The surface that this nanobody covered on its target, an EthD domain-containing protein, comprised a helical face, a neighbouring strand and nearby loops. All structures and effects reported here were predictions from a structural model, plausible but never confirmed by measurement.

Target sequence: MPTKITVLFDNPVDPQAFEEAYAGHLDLARALPGLQRLEAAKVWPKEDGSPTPAYRIVDLYFTDYDSASAAVTTPEAGAWFGDVQRLGTAGFKAIFFDVEESS

Starting nanobody: QVQLVESGGGVVQPGRSLRLSCAASGFQSSYNLEGWYRQAPGKQRELVASIFNVGIFINYADSVKGRFTISRDNSKNTMYLQMNSLKPEDTAVYYCAKFDMDGGIFTQYWGQGTQVTVSS

The two are predicted to dock like this:
């Protein structure tokens, strides 16, 4: 079954500082072996500036569970996860999914 | 219940060393994505060091490279931060953090913090 890993960043204390620090993050993500597709997205802000359910999301697509599991055991994954921790000082989640439908 | 307990903080002179410990309990997964963070007064929390135990990958903040060493004792489920050549700029509350996996979701949990003060 196609598999994806989603990293969901919580709202940072200082979004401008986060955006500056975010430079180069996707280059680390792209280096993951077996990565089929990457989507990076920023959550639409509220007009009043109040917190949203999330701030940024990174989706990493793999052929199957075995491909995703192999990728996260590599030096490239170590570098990528380290950068997720560096950026996610206000919090983050990492979630593994079966992808049941894709168009 | 998941629990992280830091220890080893204190007051030291510049150039001296401290070793911080983070004992973990109640975690379901042996998946070890862990880190040390610090927060100085008036500053945002920053990552100091992280360890990814699948494949033993370690990352450091530039400001601590060559001075700090993160390590882990898997038999005790304890993470360490060896802090050498301490500077006044290292003064902060140090927190450990660890992920727990529940139903395919990795949630980050935080310890209570331990104070490190580097002064003459």
């Amino acid at each position: 079954m196609p598999t994806k890993i989603t990293v969901l960043f919580d709202n940072p204390v200082d979004p401008q500082a986060f955006e500056e620090a975010y430079a180069g993050h996707l280059d680390l993500a792209r280096a993951l072996p077996g990565l089929q597709r990457l989507e990076a997205a920023k959550v639409w802000p509220k007009e009043d500036g109040s917190p949203t359910p999330a701030y940024r999301i990174v989706d990493l697509y793999f052929t199957d569970y075995d491909s995703a599991s192999a990728a996260v055991t590599t030096p490239e994954a170590g570098a990528w996860f380290g950068d997720v921790q560096r950026l996610g000082t206000a919090g983050f989640k990492a979630i593994f999914f079966d992808v049941e439908e894709s168009s | 219940q998941v629990q992280l307990v830091e220890s080893g903080g204190g007051v030291v002179q510049p150039g001296r060393s401290l070793r911080l410990s983070c004992a973990a309990s109640g975690f379901q997964s042996s998946y070890n994505l862990e880190g040390w963070y610090r927060q100085a007064p008036g500053k945002q929390r920053e990552l100091v060091a992280s360890i990814f135990n699948v494949g033993i990958f370690i990352n450091y903040a530039d400001s601590v490279k060559g001075r700090f060493t993160i390590s882990r004792d898997n038999s005790k489920n304890t993470m360490y931060l060896q802090m050498n050549s301490l500077k006044p700029e290292d003064t902060a509350v140090y927190y450990c953090a660890k992920f727990d996996m529940d139903g395919g979701i990795f949630t980050q949990y935080w310890g209570q913090g331990t104070q490190v003060t580097v002064s003459s």

Numbering ran sequentially along each chain, without an antibody scheme. Initially, the binder's CDR1 and CDR2 lay against the target's helical face between Thr73 and Gln85, while CDR3 paired with the strand backbone at target Ala94 and Phe96. The framework touched target Val13, Gln85, Arg86 and Thr89. Every replacement was made in the binder, on the running best.

## Design 1: positions 52 and 57

Phenylalanine 52 to tryptophan and phenylalanine 57 to histidine altered rings resting on target Gly78, the former also on Ala77. The pair was predicted to be neutral and was not kept. Trp52 hydrogen-bonded to the backbone of target Val72 and reached Phe81, while His57 added target Ala79, but these contacts brought no evident net gain.

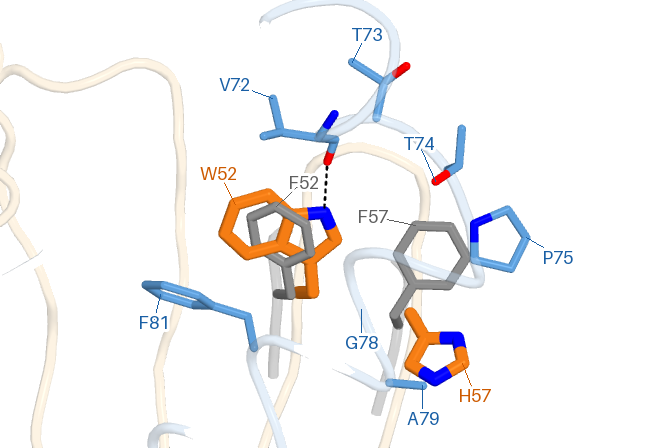
Phenylalanine 52 to tryptophan and phenylalanine 57 to histidine near target Val72, Gly78 and Phe81, with old side chains gray, new ones orange and target residues blue. In every panel, a dashed line is a polar contact in that particular model; the text follows the consensus of the predictions, so the two can differ.

## Design 2: positions 57 and 99

Phenylalanine 57 to tryptophan and phenylalanine 99 to tyrosine changed the partners of target Gly78 and Phe92, respectively. Predicted affinity increased, and this became the running best. Both new rings kept those partners, while binder Phe52 and Val54 lost packing against the helical face, so the contacts did not explain the gain.

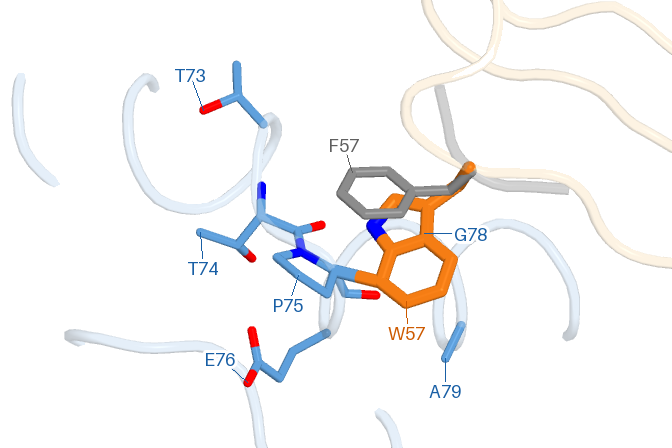
Phenylalanine 57 to tryptophan beside target Pro75 and Gly78.

## Design 3: positions 33, 59 and 104

This design combined leucine 33 to histidine, asparagine 59 to serine and glycine 104 to phenylalanine. Leu33 had touched target Phe81 and Gln85, while Asn59 and Gly104 had hydrogen-bonded to the target backbone at Gly78 and Phe96, respectively. The predicted effect was strongly negative. No reliable binding arrangement emerged, and no single replacement could be blamed.

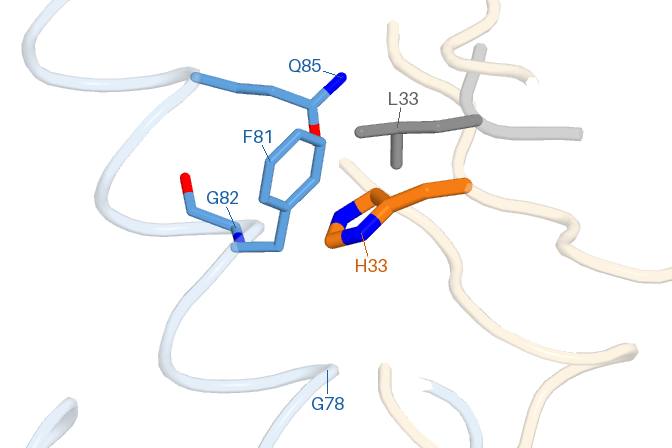
Leucine 33 to histidine beside target Phe81 and Gln85.

## Design 4: positions 31, 50 and 52

Tyrosine 31 to arginine and serine 50 to arginine replaced hydrogen-bond partners of target Ser69 and Gln85, while phenylalanine 52 to tyrosine altered a ring grazing target Val72 and Thr73. The design was far inferior by the score and could not be placed with confidence. The long, charged arginines may have been difficult to accommodate.

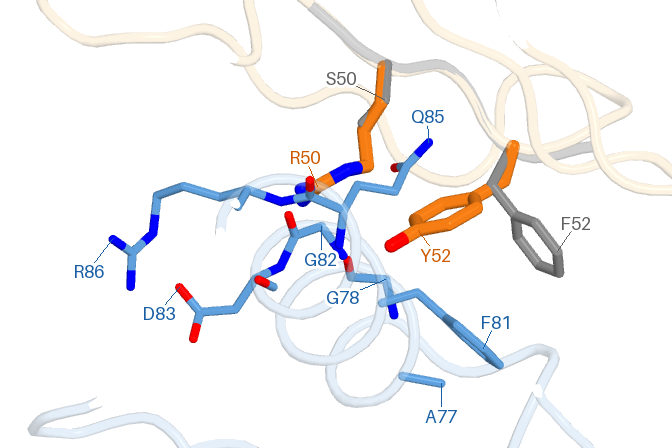
Phenylalanine 52 to tyrosine and serine 50 to arginine, overlaid on the earlier design's pose, near target Gly78, Phe81 and Gln85.

## Design 5: positions 57 and 105

Tryptophan 57 to valine and isoleucine 105 to valine shortened side chains lying against target Gly78 and Ile95. Predicted affinity decreased. The binding geometry was uncertain, so lost hydrophobic surface was only a possible cause.

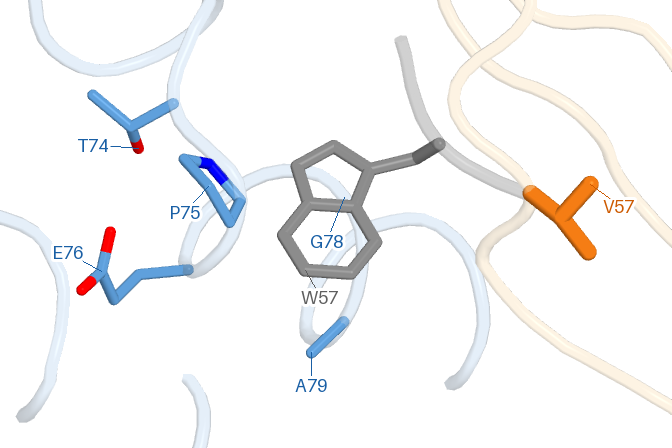
Tryptophan 57 to valine near target Pro75 and Gly78.

## Design 6: position 50

Serine 50 to aspartate replaced a hydroxyl that hydrogen-bonded to target Gln85. This alone was predicted to be highly damaging, and no dependable complex resulted. Burying a charge there was probably costly, which would also fit the arginine in design 4.

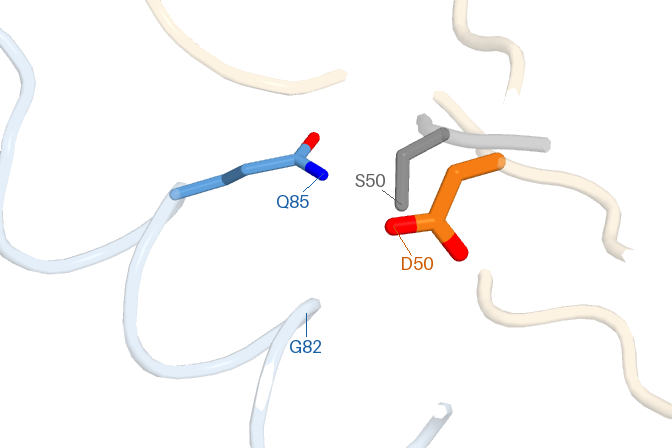
Serine 50 to aspartate beside target Gly82 and Gln85.

## Design 7: positions 57 and 104

Tryptophan 57 to histidine changed the ring on target Gly78, and glycine 104 to phenylalanine changed the backbone partner of target Phe96. The combination was predicted to be deleterious, with its placement unresolved. Since His57 had been tolerated in design 1, suspicion fell on Phe104, although the backgrounds differed.

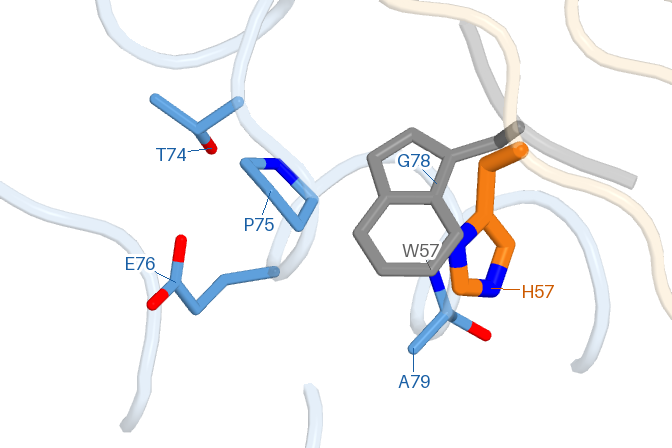
Tryptophan 57 to histidine near target Gly78 and Ala79.

## Design 8: positions 59 and 108

Asparagine 59 to threonine accompanied glutamine 108 to valine. Asn59 had bonded to the backbone of target Gly78 and touched Gly82, whereas Gln108 had only brushed target Gly91 and Phe92. The design was inferior by the score. Its contacts could not be trusted, but threonine may have been too short to preserve the hydrogen bond.

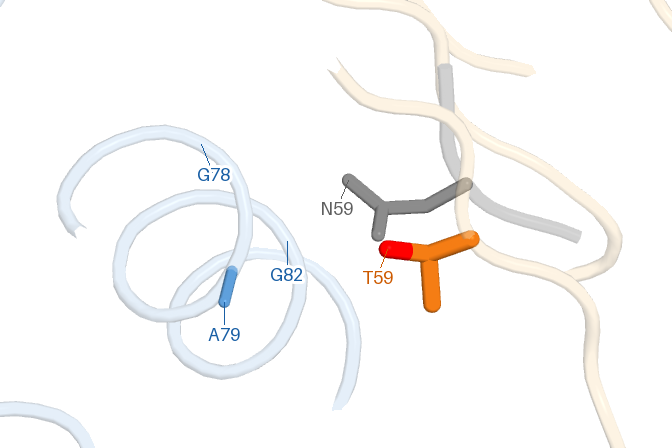
Asparagine 59 to threonine beside target Gly78 and Gly82.

## Design 9: position 59

Asparagine 59 to leucine exchanged the amide bonded to target Gly78 for a similarly sized nonpolar group. The predicted effect was negative. Leu59 still touched target Gly82 but made no hydrogen bond, suggesting that the helix backbone, left accessible by its glycines, favored a polar partner here.

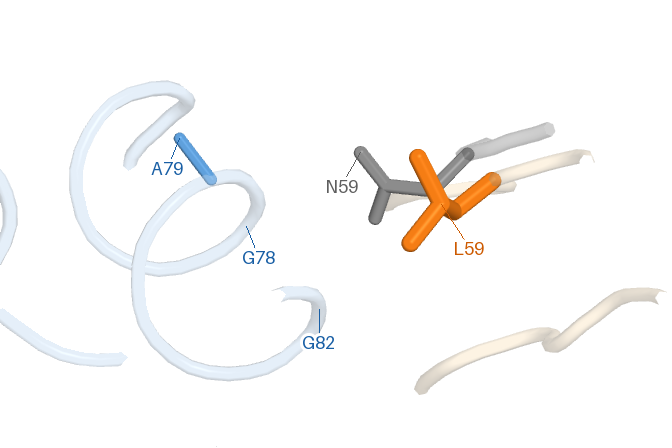
Asparagine 59 to leucine beside target Gly78, Ala79 and Gly82.

## Design 10: positions 35, 59 and 104

Glycine 35 to serine, at a site without persistent target contact, joined asparagine 59 to serine and glycine 104 to tryptophan, at sites bonded to target Gly78 and Phe96. Predicted affinity decreased sharply, and no clear binding mode remained. Shortening residue 59 or enlarging either glycine could have been responsible.

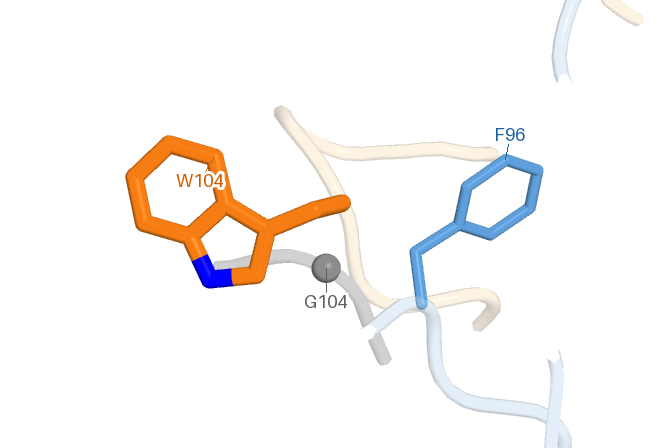
Glycine 104 to tryptophan beside target Phe96.

## Design 11: positions 50 and 104

Serine 50 to aspartate and glycine 104 to glutamate placed acids at sites hydrogen-bonded to target Gln85 and Phe96. The pair was predicted to be severely deleterious and gave no trustworthy geometry. Asp50 alone had already caused a large loss, so the role of Glu104 remained unknown.

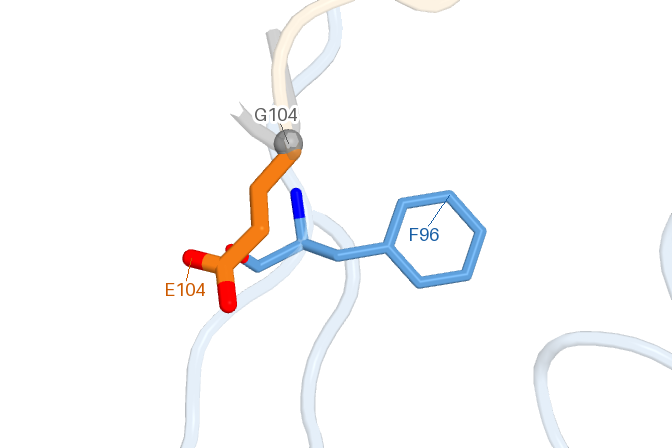
Glycine 104 to glutamate beside target Phe96.

## Design 12: positions 55, 57 and 106

The replacements were glycine 55 to alanine, tryptophan 57 to valine and phenylalanine 106 to leucine. Gly55 had lacked a stable contact, Trp57 had rested on target Gly78, and Phe106 had packed and paired backbones with target Ala94. The set was predicted to be beneficial and succeeded design 2 as the running best.

Ala55 now touched target Thr74 and Pro75, Val57 touched target Pro75 and Gly78, and Leu106 preserved the strand contacts. Binder Phe52 regained target Ala77 and Gly78, and binder Tyr31 shifted its hydrogen bond from target Ser69 to the Val72 backbone. Binder Ser50 lost its bond to target Gln85, and Ile105 its packing against target Ile95. A closer CDR2 fit may have outweighed these losses, but no replacement was isolated, and Val57 had also appeared in the inferior design 5.

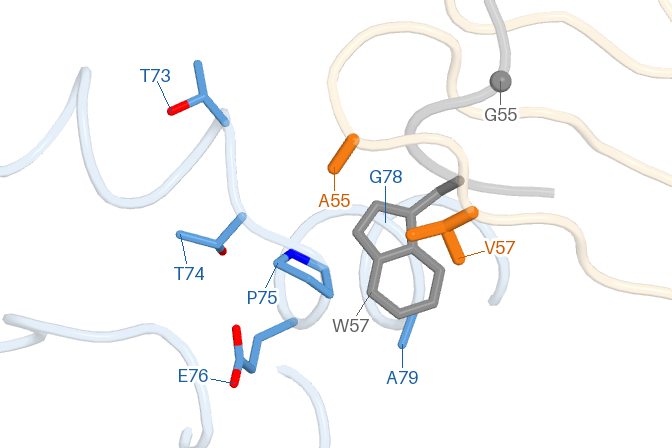
Tryptophan 57 to valine and glycine 55 to alanine near target Thr74, Pro75 and Gly78.

## Design 13: position 99

Tyrosine 99 to leucine removed a ring lying against target Gln85 and Phe92. Predicted affinity decreased. Leu99 touched target Phe81 and Phe92, while binder Tyr31 and Tyr37 gained contacts with target Phe81 and Gln85, respectively. An aromatic ring probably filled this space between helix and strand better.

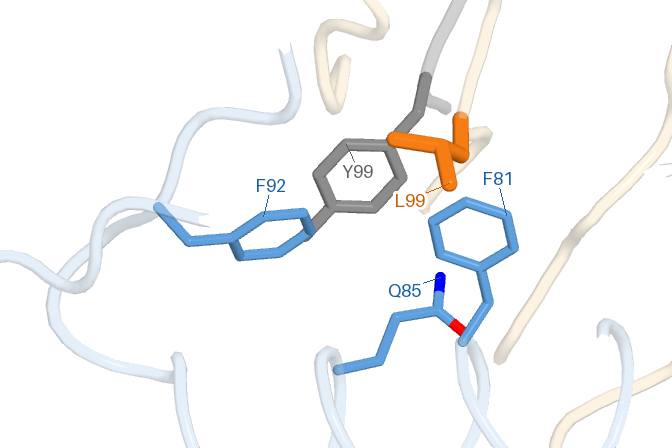
Tyrosine 99 to leucine among target Phe81, Gln85 and Phe92.

## Design 14: position 33

Leucine 33 to serine shrank a side chain packed against target Phe81 and Gln85. It was predicted to be advantageous and was carried forward. Ser33 still touched Phe81 and now hydrogen-bonded to Gln85. Binder Tyr99 also reached Phe81, although Tyr31 lost its bond to target Val72. The small hydroxyl group plausibly suited the glutamine amide while leaving room for Tyr99.

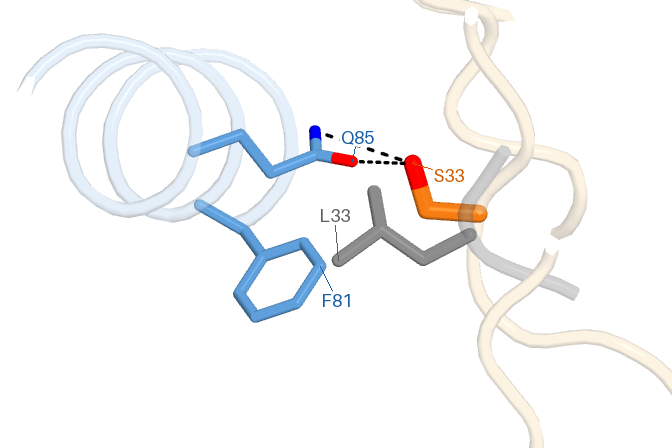
Leucine 33 to serine beside target Phe81 and Gln85.

## Design 15: positions 57 and 106

Valine 57 to isoleucine enlarged the residue on target Pro75 and Gly78, while leucine 106 to threonine changed one touching target Phe81 and Ala94. The predicted effect was strongly negative. Thr106 gained a further hydrogen bond to the Ala94 backbone but lost Phe81. Ile57 kept its partners, yet binder Ala55 lost target Thr74 and Pro75. Either loss of packing might have outweighed the new bond.

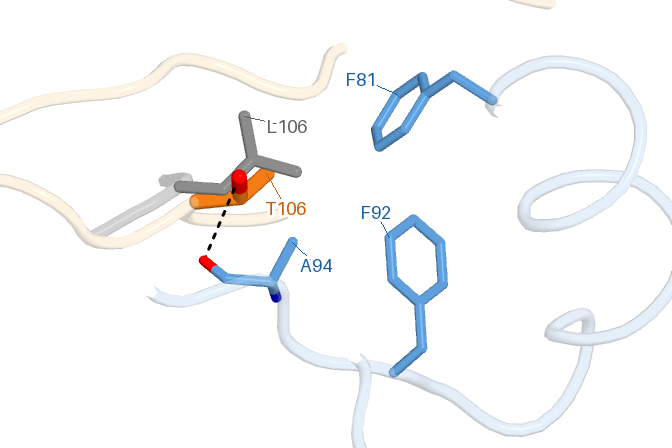
Leucine 106 to threonine near target Phe81, Phe92 and Ala94.

## Design 16: position 101

Methionine 101 to leucine altered a side chain resting on target Phe96. The design was superior by the score and was kept. Leu101 retained that contact, binder Arg45 packed against target Thr89, and binder Gln108 hydrogen-bonded to the backbone of target Phe92. The less flexible leucine may have steadied CDR3.

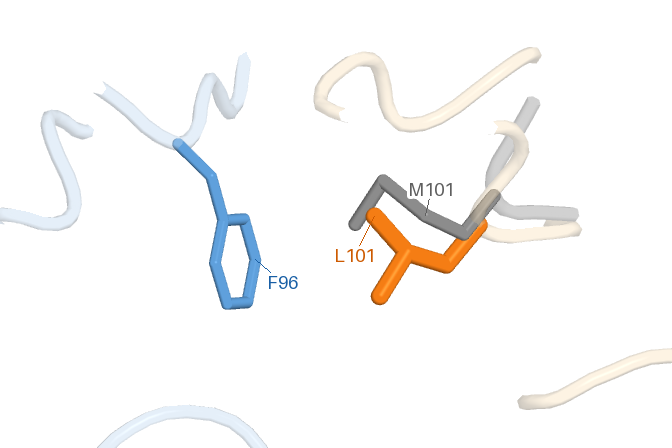
Methionine 101 to leucine beside target Phe96.

## What the predictions favored

Design 16 was the overall best, far superior to the start by the score. Its retained replacements were Ser33, Ala55, Val57, Tyr99, Leu101 and Leu106.

Final nanobody: QVQLVESGGGVVQPGRSLRLSCAASGFQSSYNSEGWYRQAPGKQRELVASIFNVAIVINYADSVKGRFTISRDNSKNTMYLQMNSLKPEDTAVYYCAKYDLDGGILTQYWGQGTQVTVSS

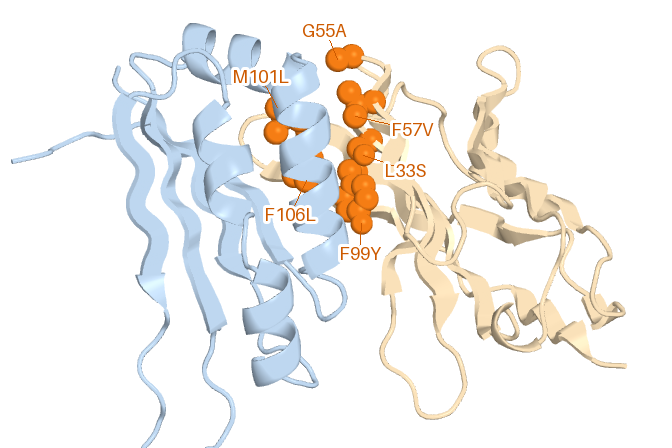
The final complex, with the target pale blue, the binder pale orange and side chains differing from the start as orange spheres.

Along the strand, the predictions favored backbone pairing of binder Gly104 and Leu106 with target Phe96 and Ala94, surrounded by hydrophobic packing. This came from an aromatic residue at 99 against target Phe81 and Phe92, and aliphatic residues at 101, 105 and 106 against target Phe96, Ile95 and Phe81.

On the helical face, they favored Phe52 over target Ala77 and Gly78, compact nonpolar residues at 55 and 57 around target Pro75, a small hydroxyl at 33 for target Gln85, and retention of asparagine at 59. Framework Tyr37, Gln44, Arg45 and Leu47 completed the interface.

The clearest changes to avoid were aspartate at binder position 50 and leucine at 59 or 99. Larger residues at 104, arginine at 50 and threonine at 106 were also disfavored, though only tested alongside other replacements.